# Mutating an antibody Fv against amicyanin-alpha

The starting design is an antibody Fv modelled against amicyanin-alpha from Methylorubrum extorquens.

Target sequence: AGALEAVQEAPAGSTEVKIAKMKFQTPEVRIKAGSAVTWTNTEALPHNVHFKSGPGVEKDVEGPMLRSNQTYSVKFNAPGTYDYICTPHPFMKGKVVVE

Starting design: VH: QVQLVQSGAEVKKPGSSVKVSCKASGGTSSTYPIHWVRQAPGQGLEWMGIINLKYGTTYYNQRFKGRVTITADESTSTAYMELSSLRSEDTAVYYCARGQIGGSLSTYFDVWGQGTLVTVSS VL: DIVMTQTPLSLSVTPGQPASISCRSSQSLLDFFGYSDLHWYLQKPGQSPQLLIYEYKKRASGVPDRFSGSGSGTDFTLKISRVEAEDVGVYYCMQFLEVPVTFGQGTKLEIK

In silico complex, binder last:
Amino acid sequence: AGALEAVQEAPAGSTEVKIAKMKFQTPEVRIKAGSAVTWTNTEALPHNVHFKSGPGVEKDVEGPMLRSNQTYSVKFNAPGTYDYICTPHPFMKGKVVVE
Amino acid sequence: QVQLVQSGAEVKKPGSSVKVSCKASGGTSSTYPIHWVRQAPGQGLEWMGIINLKYGTTYYNQRFKGRVTITADESTSTAYMELSSLRSEDTAVYYCARGQIGGSLSTYFDVWGQGTLVTVSS
Amino acid sequence: DIVMTQTPLSLSVTPGQPASISCRSSQSLLDFFGYSDLHWYLQKPGQSPQLLIYEYKKRASGVPDRFSGSGSGTDFTLKISRVEAEDVGVYYCMQFLEVPVTFGQGTKLEIK
Repeated sequence: AGALEAVQEAPAGSTEVKIAKMKFQTPEVRIKAGSAVTWTNTEALPHNVHFKSGPGVEKDVEGPMLRSNQTYSVKFNAPGTYDYICTPHPFMKGKVVVE
Repeated sequence: QVQLVQSGAEVKKPGSSVKVSCKASGGTSSTYPIHWVRQAPGQGLEWMGIINLKYGTTYYNQRFKGRVTITADESTSTAYMELSSLRSEDTAVYYCARGQIGGSLSTYFDVWGQGTLVTVSS
Repeated sequence: DIVMTQTPLSLSVTPGQPASISCRSSQSLLDFFGYSDLHWYLQKPGQSPQLLIYEYKKRASGVPDRFSGSGSGTDFTLKISRVEAEDVGVYYCMQFLEVPVTFGQGTKLEIK
């Protein structure tokens, strides 16, 4: 399996990151390898999660655009730091630290 | 070599609207956002808003919400800024600028248009 | 909104002498990655602003090494080691840690 992989449904126990007020509300999350993070867009403006660096992120890994209440879940299999932005709003920044 | 070429100067009456264009030439990526910044005579720089050319998504400085509309035509690599209900204090040079992301993921403006003077007078 | 305050607002410099411009933010510009989201622009007379320094200390392409940026947190400095005639213009600092994007008031540099 790759270092990070998108999954269709939020795994039980995944760490939630809400997107609101033009920000990732928990911008730094720390998880164990094999765990997942689920982003939920809670506002009307569309947002996504666009990985810019990290294990297995040799080029951009651009997640789907999320309308209000849509989610995006990613399982992180390789330890390391995964930095991301919102594609249309690149000042929105976050990271996932995988141990 | 990327350039942003803006439409020409305009003279407008109070209460009217103006629409300024900003065309990217030289291969600007549709992934890079276009920002609008204005400068009143003898004054500093004031950010107005941002548009992503690919997605058409916008965000406006609350100071201008309700009067500014930023749009784009991806097929011509052109962004537009329309300011309505013009007042004399809207007299300014209006710039477009391309947002660039640095290695630390900070955002800065690496290319600016030449500016468009909009004069609002009765 | 993050307020950016520049000092001085104007300075007049003899050619060949150093110049220093201060920019202070109303809150820390340090992001989660440990970098300050502070940038400098020069607007020469009659021209558009142009990028001078990005990420508080990195020179943009084509910018002479007499320009340097430094700082941390809320306090940032732009230095010109030896001012030349082509350095005349207005210098602006800018933060993009969050929206709305905000600029300092500008510092006008003139040759004495």

All structures and binding changes here are computed predictions, not laboratory measurements. Numbering runs sequentially along each chain, without an antibody numbering scheme. Antibody residues are marked VH or VL, and other numbered residues belong to the target.

The Fv sits over a target loop running from Thr87 to Phe91. In CDR-H2, VH Asn52 rests on Pro88, VH Thr57 on Pro46, and VH Tyr59 on Met22 and Leu45, while VH Tyr55 lies against Met65 and Thr87 and hydrogen-bonds to Glu62. In CDR-H3, VH Ile101 meets Pro90 and VH Leu105 reaches Lys52 and Lys93.

From CDR-L3, VL Phe96 and VL Val99 cover Phe91, and VL Glu98 forms a salt bridge with Lys23. In CDR-L1, VL Asp31 and VL Asp37 both pair with Lys93, VL Phe32 touches Pro27, and VL Phe33 lies across the strand residues Asp83 and Lys93 to Lys95. This design is the first lead.

## 1. VL Phe96Ala

VL Phe96Ala gives a poorer predicted binder. The original ring packs against Phe91, which alanine scarcely reaches. Although a few VH contacts also shift, the likely cost is the loss of nonpolar cover for that aromatic side chain. The mutation is dropped.

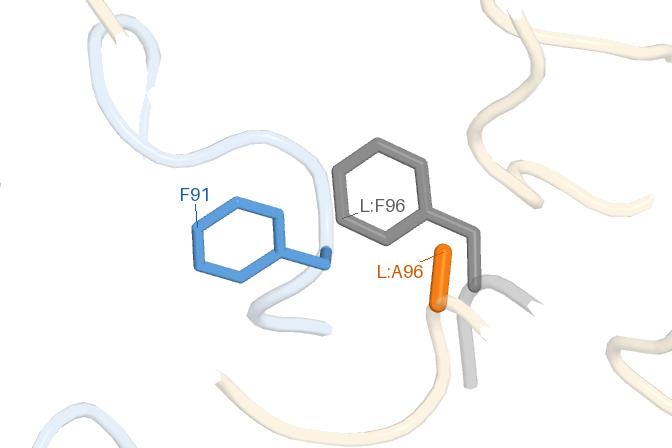
VL Phe96Ala beside target Phe91, with the old side chain in gray, the new one in orange and the target in blue. In every panel, a dashed line is a polar contact in that particular model; the discussion ignores those that don't recur across predictions.

## 2. VH Thr107Val

VH Thr107Val is predicted to be neutral. Threonine in this CDR-H3 position only grazes Pro90 and Phe91. Valine replaces its hydroxyl with a methyl group and settles against Pro90, but the added contact brings no clear gain. The current lead is unchanged.

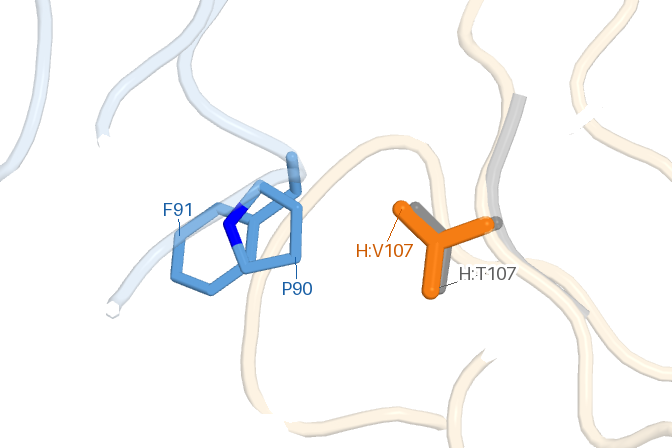
VH Thr107Val with target Pro90 and Phe91.

## 3. VH Leu105Asp

With VH Leu105Asp, predicted binding stays about the same. Aspartate gives up leucine's packing on Lys52 but keeps the backbone hydrogen bond to Lys93, a bond that needs no particular side chain. It forms no salt bridge with either lysine. CDR-H2 also trades some contacts, losing the hydrogen bond from VH Tyr55 to Glu62 and gaining others to Pro88 and His89. The current lead keeps leucine.

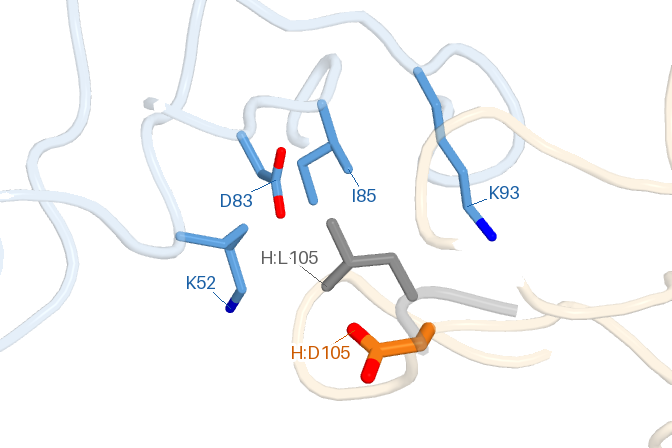
VH Leu105Asp among target Lys52, Asp83, Ile85 and Lys93.

## 4. VH Tyr55Asn

The VH Tyr55Asn design is predicted to bind more weakly. Tyrosine lays its ring against Met65 and Thr87 while hydrogen-bonding to Glu62. The shorter asparagine does neither and merely brushes Pro88. A polar group alone seems insufficient without the ring's reach and surface, and tyrosine stays.

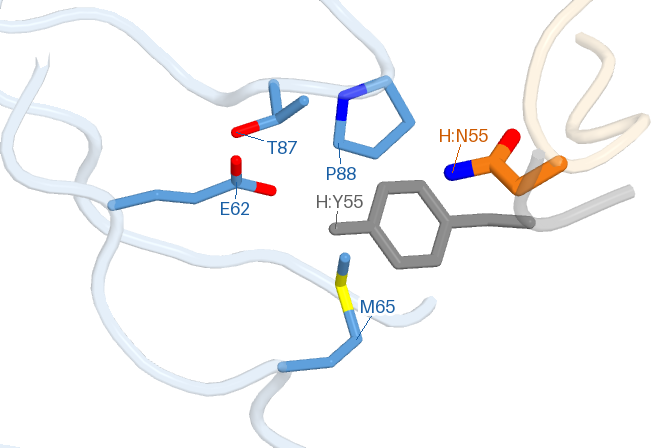
VH Tyr55Asn with target Glu62, Met65, Thr87 and Pro88.

## 5. VH Leu105Gln

VH Leu105Gln leaves the Fv about as likely to bind, by the model, and is not kept. Glutamine leans on Ile85 instead of Lys52, and the backbone hydrogen bond to Lys93 passes to VH Ser104. Together with design 3, this suggests a tolerant position. Both designs also lose the bond from VH Tyr55 to Glu62 at no net cost, hinting that the tyrosine's packing matters more than its hydrogen bond.

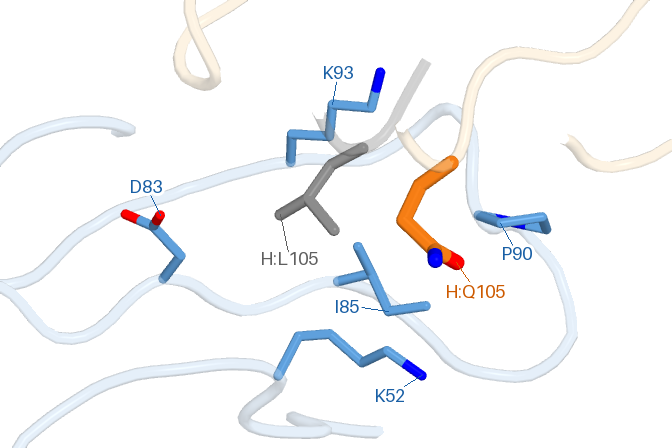
VH Leu105Gln among target Lys52, Asp83, Ile85, Pro90 and Lys93.

## 6. VL Phe32Asn

The predicted effect of VL Phe32Asn is neutral. Ring packing on Pro27 gives way to a hydrogen bond with that residue's backbone, plus a backbone hydrogen bond to Lys95. The polar contacts may offset the lost packing, or the ring may contribute little. The starting design remains the current lead.

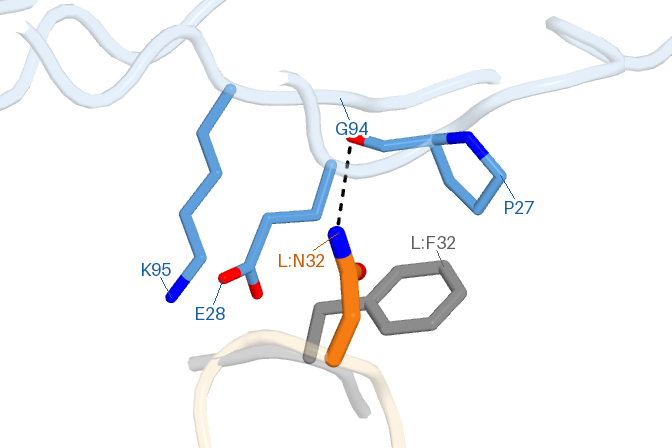
VL Phe32Asn near target Pro27, Glu28, Gly94 and Lys95.

## 7. VH Tyr59Ile

VH Tyr59Ile makes a slightly better predicted binder. Isoleucine keeps the contact with Met22, lets go of Leu45 and picks up His89 and Phe91. A compact, branched hydrocarbon plausibly fits the nonpolar surface around Met22 and Phe91 better than a long, flat ring does. This design becomes the current lead.

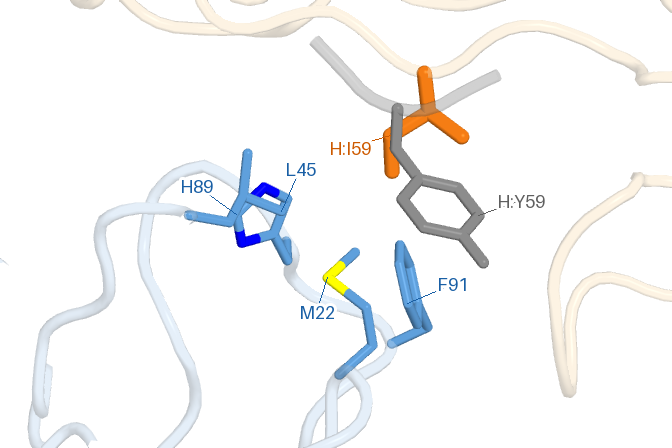
VH Tyr59Ile with target Met22, Leu45, His89 and Phe91.

## 8. VH Asn52Val

VH Asn52Val is predicted to be deleterious. Both side chains rest on Pro88, so that contact does not explain the result, although VH Ile101 moves from Pro90 to Lys52. In several other designs the asparagine hydrogen-bonds to the backbone of Thr87 or Pro88, and losing that option may matter. Asparagine is retained.

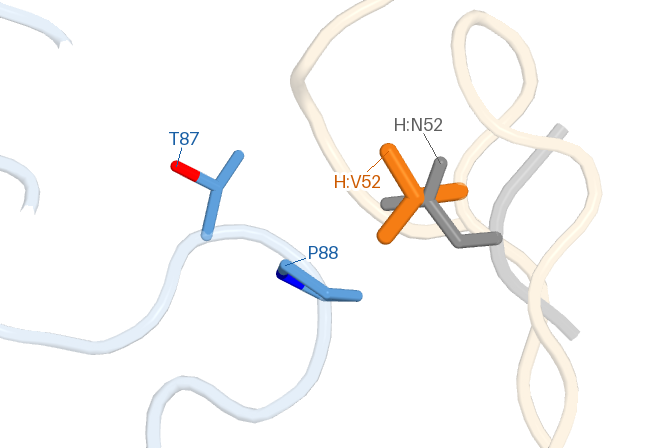
VH Asn52Val beside target Thr87 and Pro88.

## 9. VH Tyr55Arg

With VH Tyr55Arg, the Fv is far less likely to bind, by the model. Arginine might seem a natural partner for Glu62, but the complex can no longer be placed reliably, so there are no new contacts to interpret. As with asparagine, the loss of ring packing on Met65 and Thr87 is a plausible cause. The mutation is discarded.

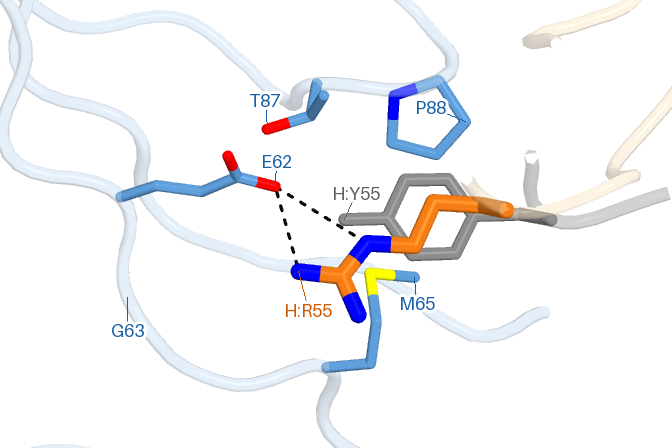
VH Tyr55Arg with target Glu62, Gly63, Met65, Thr87 and Pro88.

## 10. VH Thr57Asp

VH Thr57Asp yields a poorer predicted binder. Aspartate exchanges threonine's packing on Pro46 for a hydrogen bond to His89. Among other shifts, VH Ile59 loses Phe91 and VL Phe33 loses Asp83. Placing a charge beside this largely nonpolar patch may cost more than the hydrogen bond returns. The current lead stands.

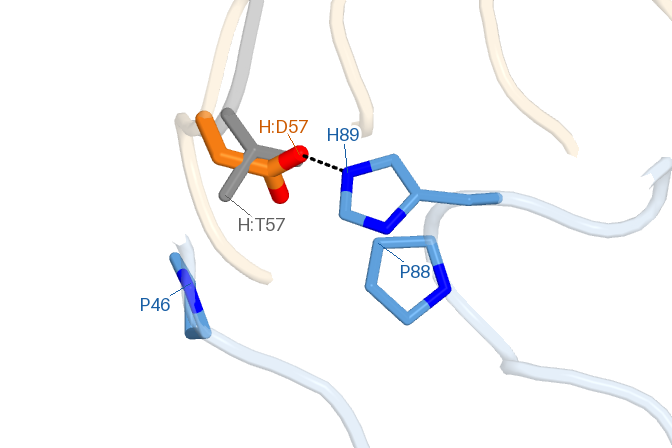
VH Thr57Asp near target Pro46, Pro88 and His89.

## 11. VH Pro33Leu/Ile59Tyr

The double mutant VH Pro33Leu/Ile59Tyr is predicted to bind more weakly. In CDR-H1, leucine reaches Pro90, where proline had no consistent target contact. The restored tyrosine returns to Met22 and Leu45, giving up His89 and Phe91. The decline agrees with undoing design 7, but it cannot be assigned to that reversal alone. Neither mutation is kept.

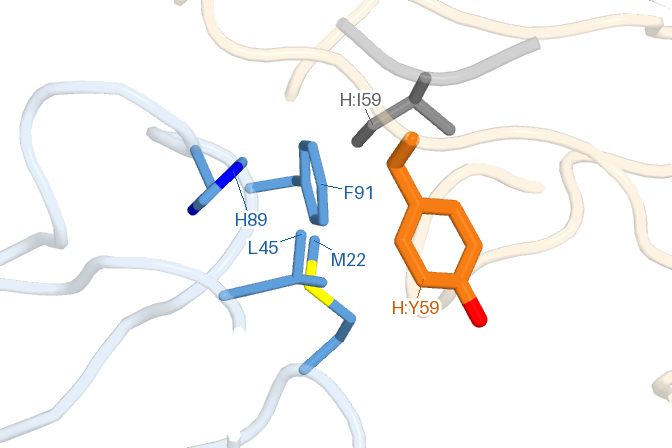
VH Ile59Tyr with target Met22, Leu45, His89 and Phe91.

## 12. VL Val99Leu

VL Val99Leu makes little difference to predicted binding. Leucine sits against Phe91 just as valine does, suggesting that either aliphatic side chain supplies enough cover. The current lead keeps valine.

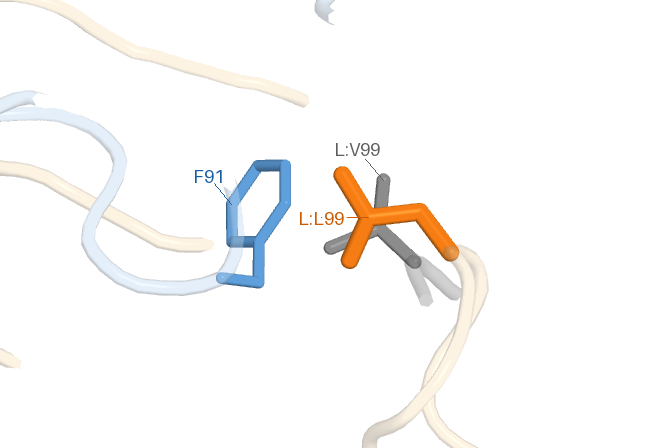
VL Val99Leu beside target Phe91.

## 13. VL Phe32Val

The VL Phe32Val design is predicted to bind far more tightly. In the current lead, the phenylalanine now touches Pro27, Glu28, Lys93, Gly94 and Lys95, and valine touches the same residues, so these contacts do not explain the gain. Elsewhere, the salt bridge from VL Glu98 to Lys23, seen in the starting design, returns.

One possibility is that a smaller nonpolar side chain lets VL seat more comfortably. Asparagine, small but polar, gave no such benefit in the starting design. The valine design becomes the current lead and carries VH Tyr59Ile with it.

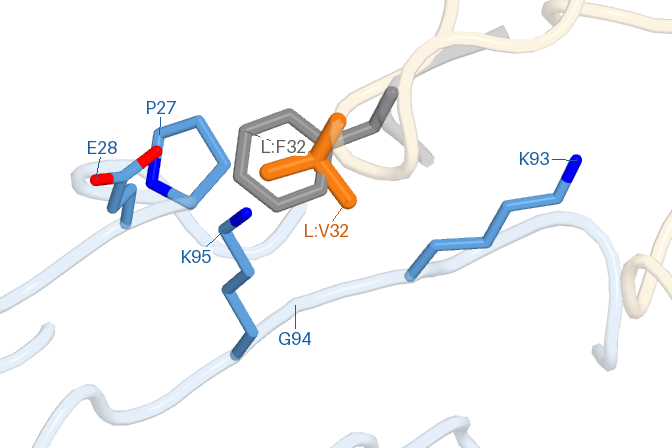
VL Phe32Val among target Pro27, Glu28, Lys93, Gly94 and Lys95.

## 14. VH Pro33Leu/Thr107Val

VH Pro33Leu/Thr107Val is predicted to be neutral. Leucine again reaches Pro90, and valine turns threonine's glancing contact with Pro90 and Phe91 into packing. Meanwhile, VH Tyr55 loses its bond to Glu62, VH Thr57 leaves Pro46, and VH Asn52 swaps packing on Pro88 for a hydrogen bond to its backbone. Gains and losses may cancel, and the pair is not carried forward.

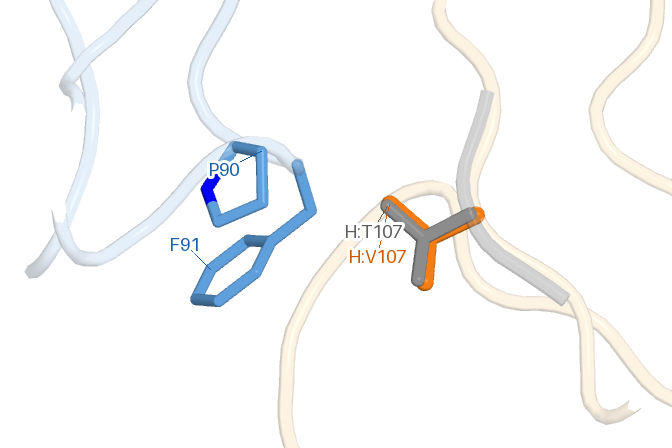
VH Thr107Val beside target Pro90 and Phe91.

## 15. VH Ser106Val/Thr107Val

VH Ser106Val/Thr107Val gives a slightly better predicted binder. VH Val106 only skims Lys93, as serine did, while VH Val107 closes onto Pro90 and Phe91. The added nonpolar packing may help, but VH Thr107Val was neutral alone in an earlier background and VH Ser106Val is untested alone, so the credit belongs to the pair. Both join the current lead.

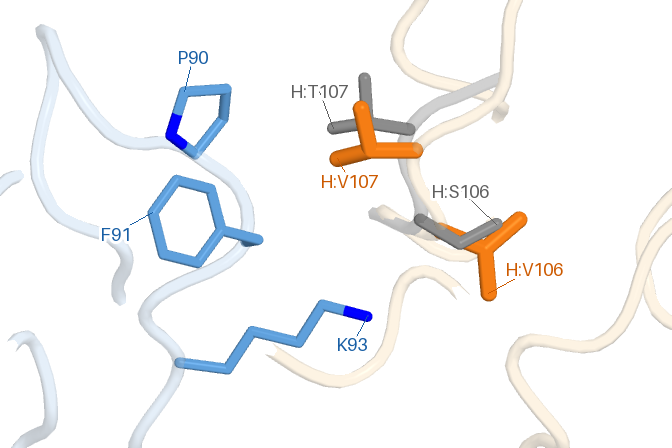
VH Ser106Val/Thr107Val with target Pro90, Phe91 and Lys93.

## The final design and what the target favors

The best design combines VH Tyr59Ile/Ser106Val/Thr107Val with VL Phe32Val. It is a far better predicted binder than the starting Fv, and its interface is modelled with confidence.

Final design: VH: QVQLVQSGAEVKKPGSSVKVSCKASGGTSSTYPIHWVRQAPGQGLEWMGIINLKYGTTIYNQRFKGRVTITADESTSTAYMELSSLRSEDTAVYYCARGQIGGSLVVYFDVWGQGTLVTVSS VL: DIVMTQTPLSLSVTPGQPASISCRSSQSLLDVFGYSDLHWYLQKPGQSPQLLIYEYKKRASGVPDRFSGSGSGTDFTLKISRVEAEDVGVYYCMQFLEVPVTFGQGTKLEIK

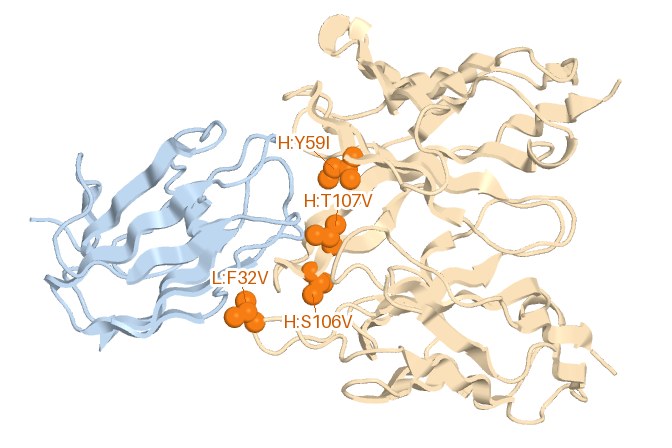
The final complex, with the target in pale blue, the Fv in pale orange and the side chains that differ from the start as orange spheres.

The predictions favor nonpolar cover for the target's Met22, Pro90 and Phe91. That means an aromatic ring at VL 96, isoleucine at VH 59, and valine or leucine at VL 99, with a small benefit from paired valines at VH 106 and VH 107. Around Pro88, they favor tyrosine at VH 55, asparagine at VH 52 and uncharged threonine at VH 57. The largest predicted gain comes from compact, nonpolar valine at VL 32, against Pro27 and the neighboring strands.

The acidic VL Asp31, VL Asp37 and VL Glu98 complement the target's Lys93 and Lys23, though no mutation tests their importance. VH 105 tolerates nonpolar, polar and acidic side chains. The predictions argue against removing the rings at VH 55 or VL 96, putting valine at VH 52, or introducing a negative charge at VH 57.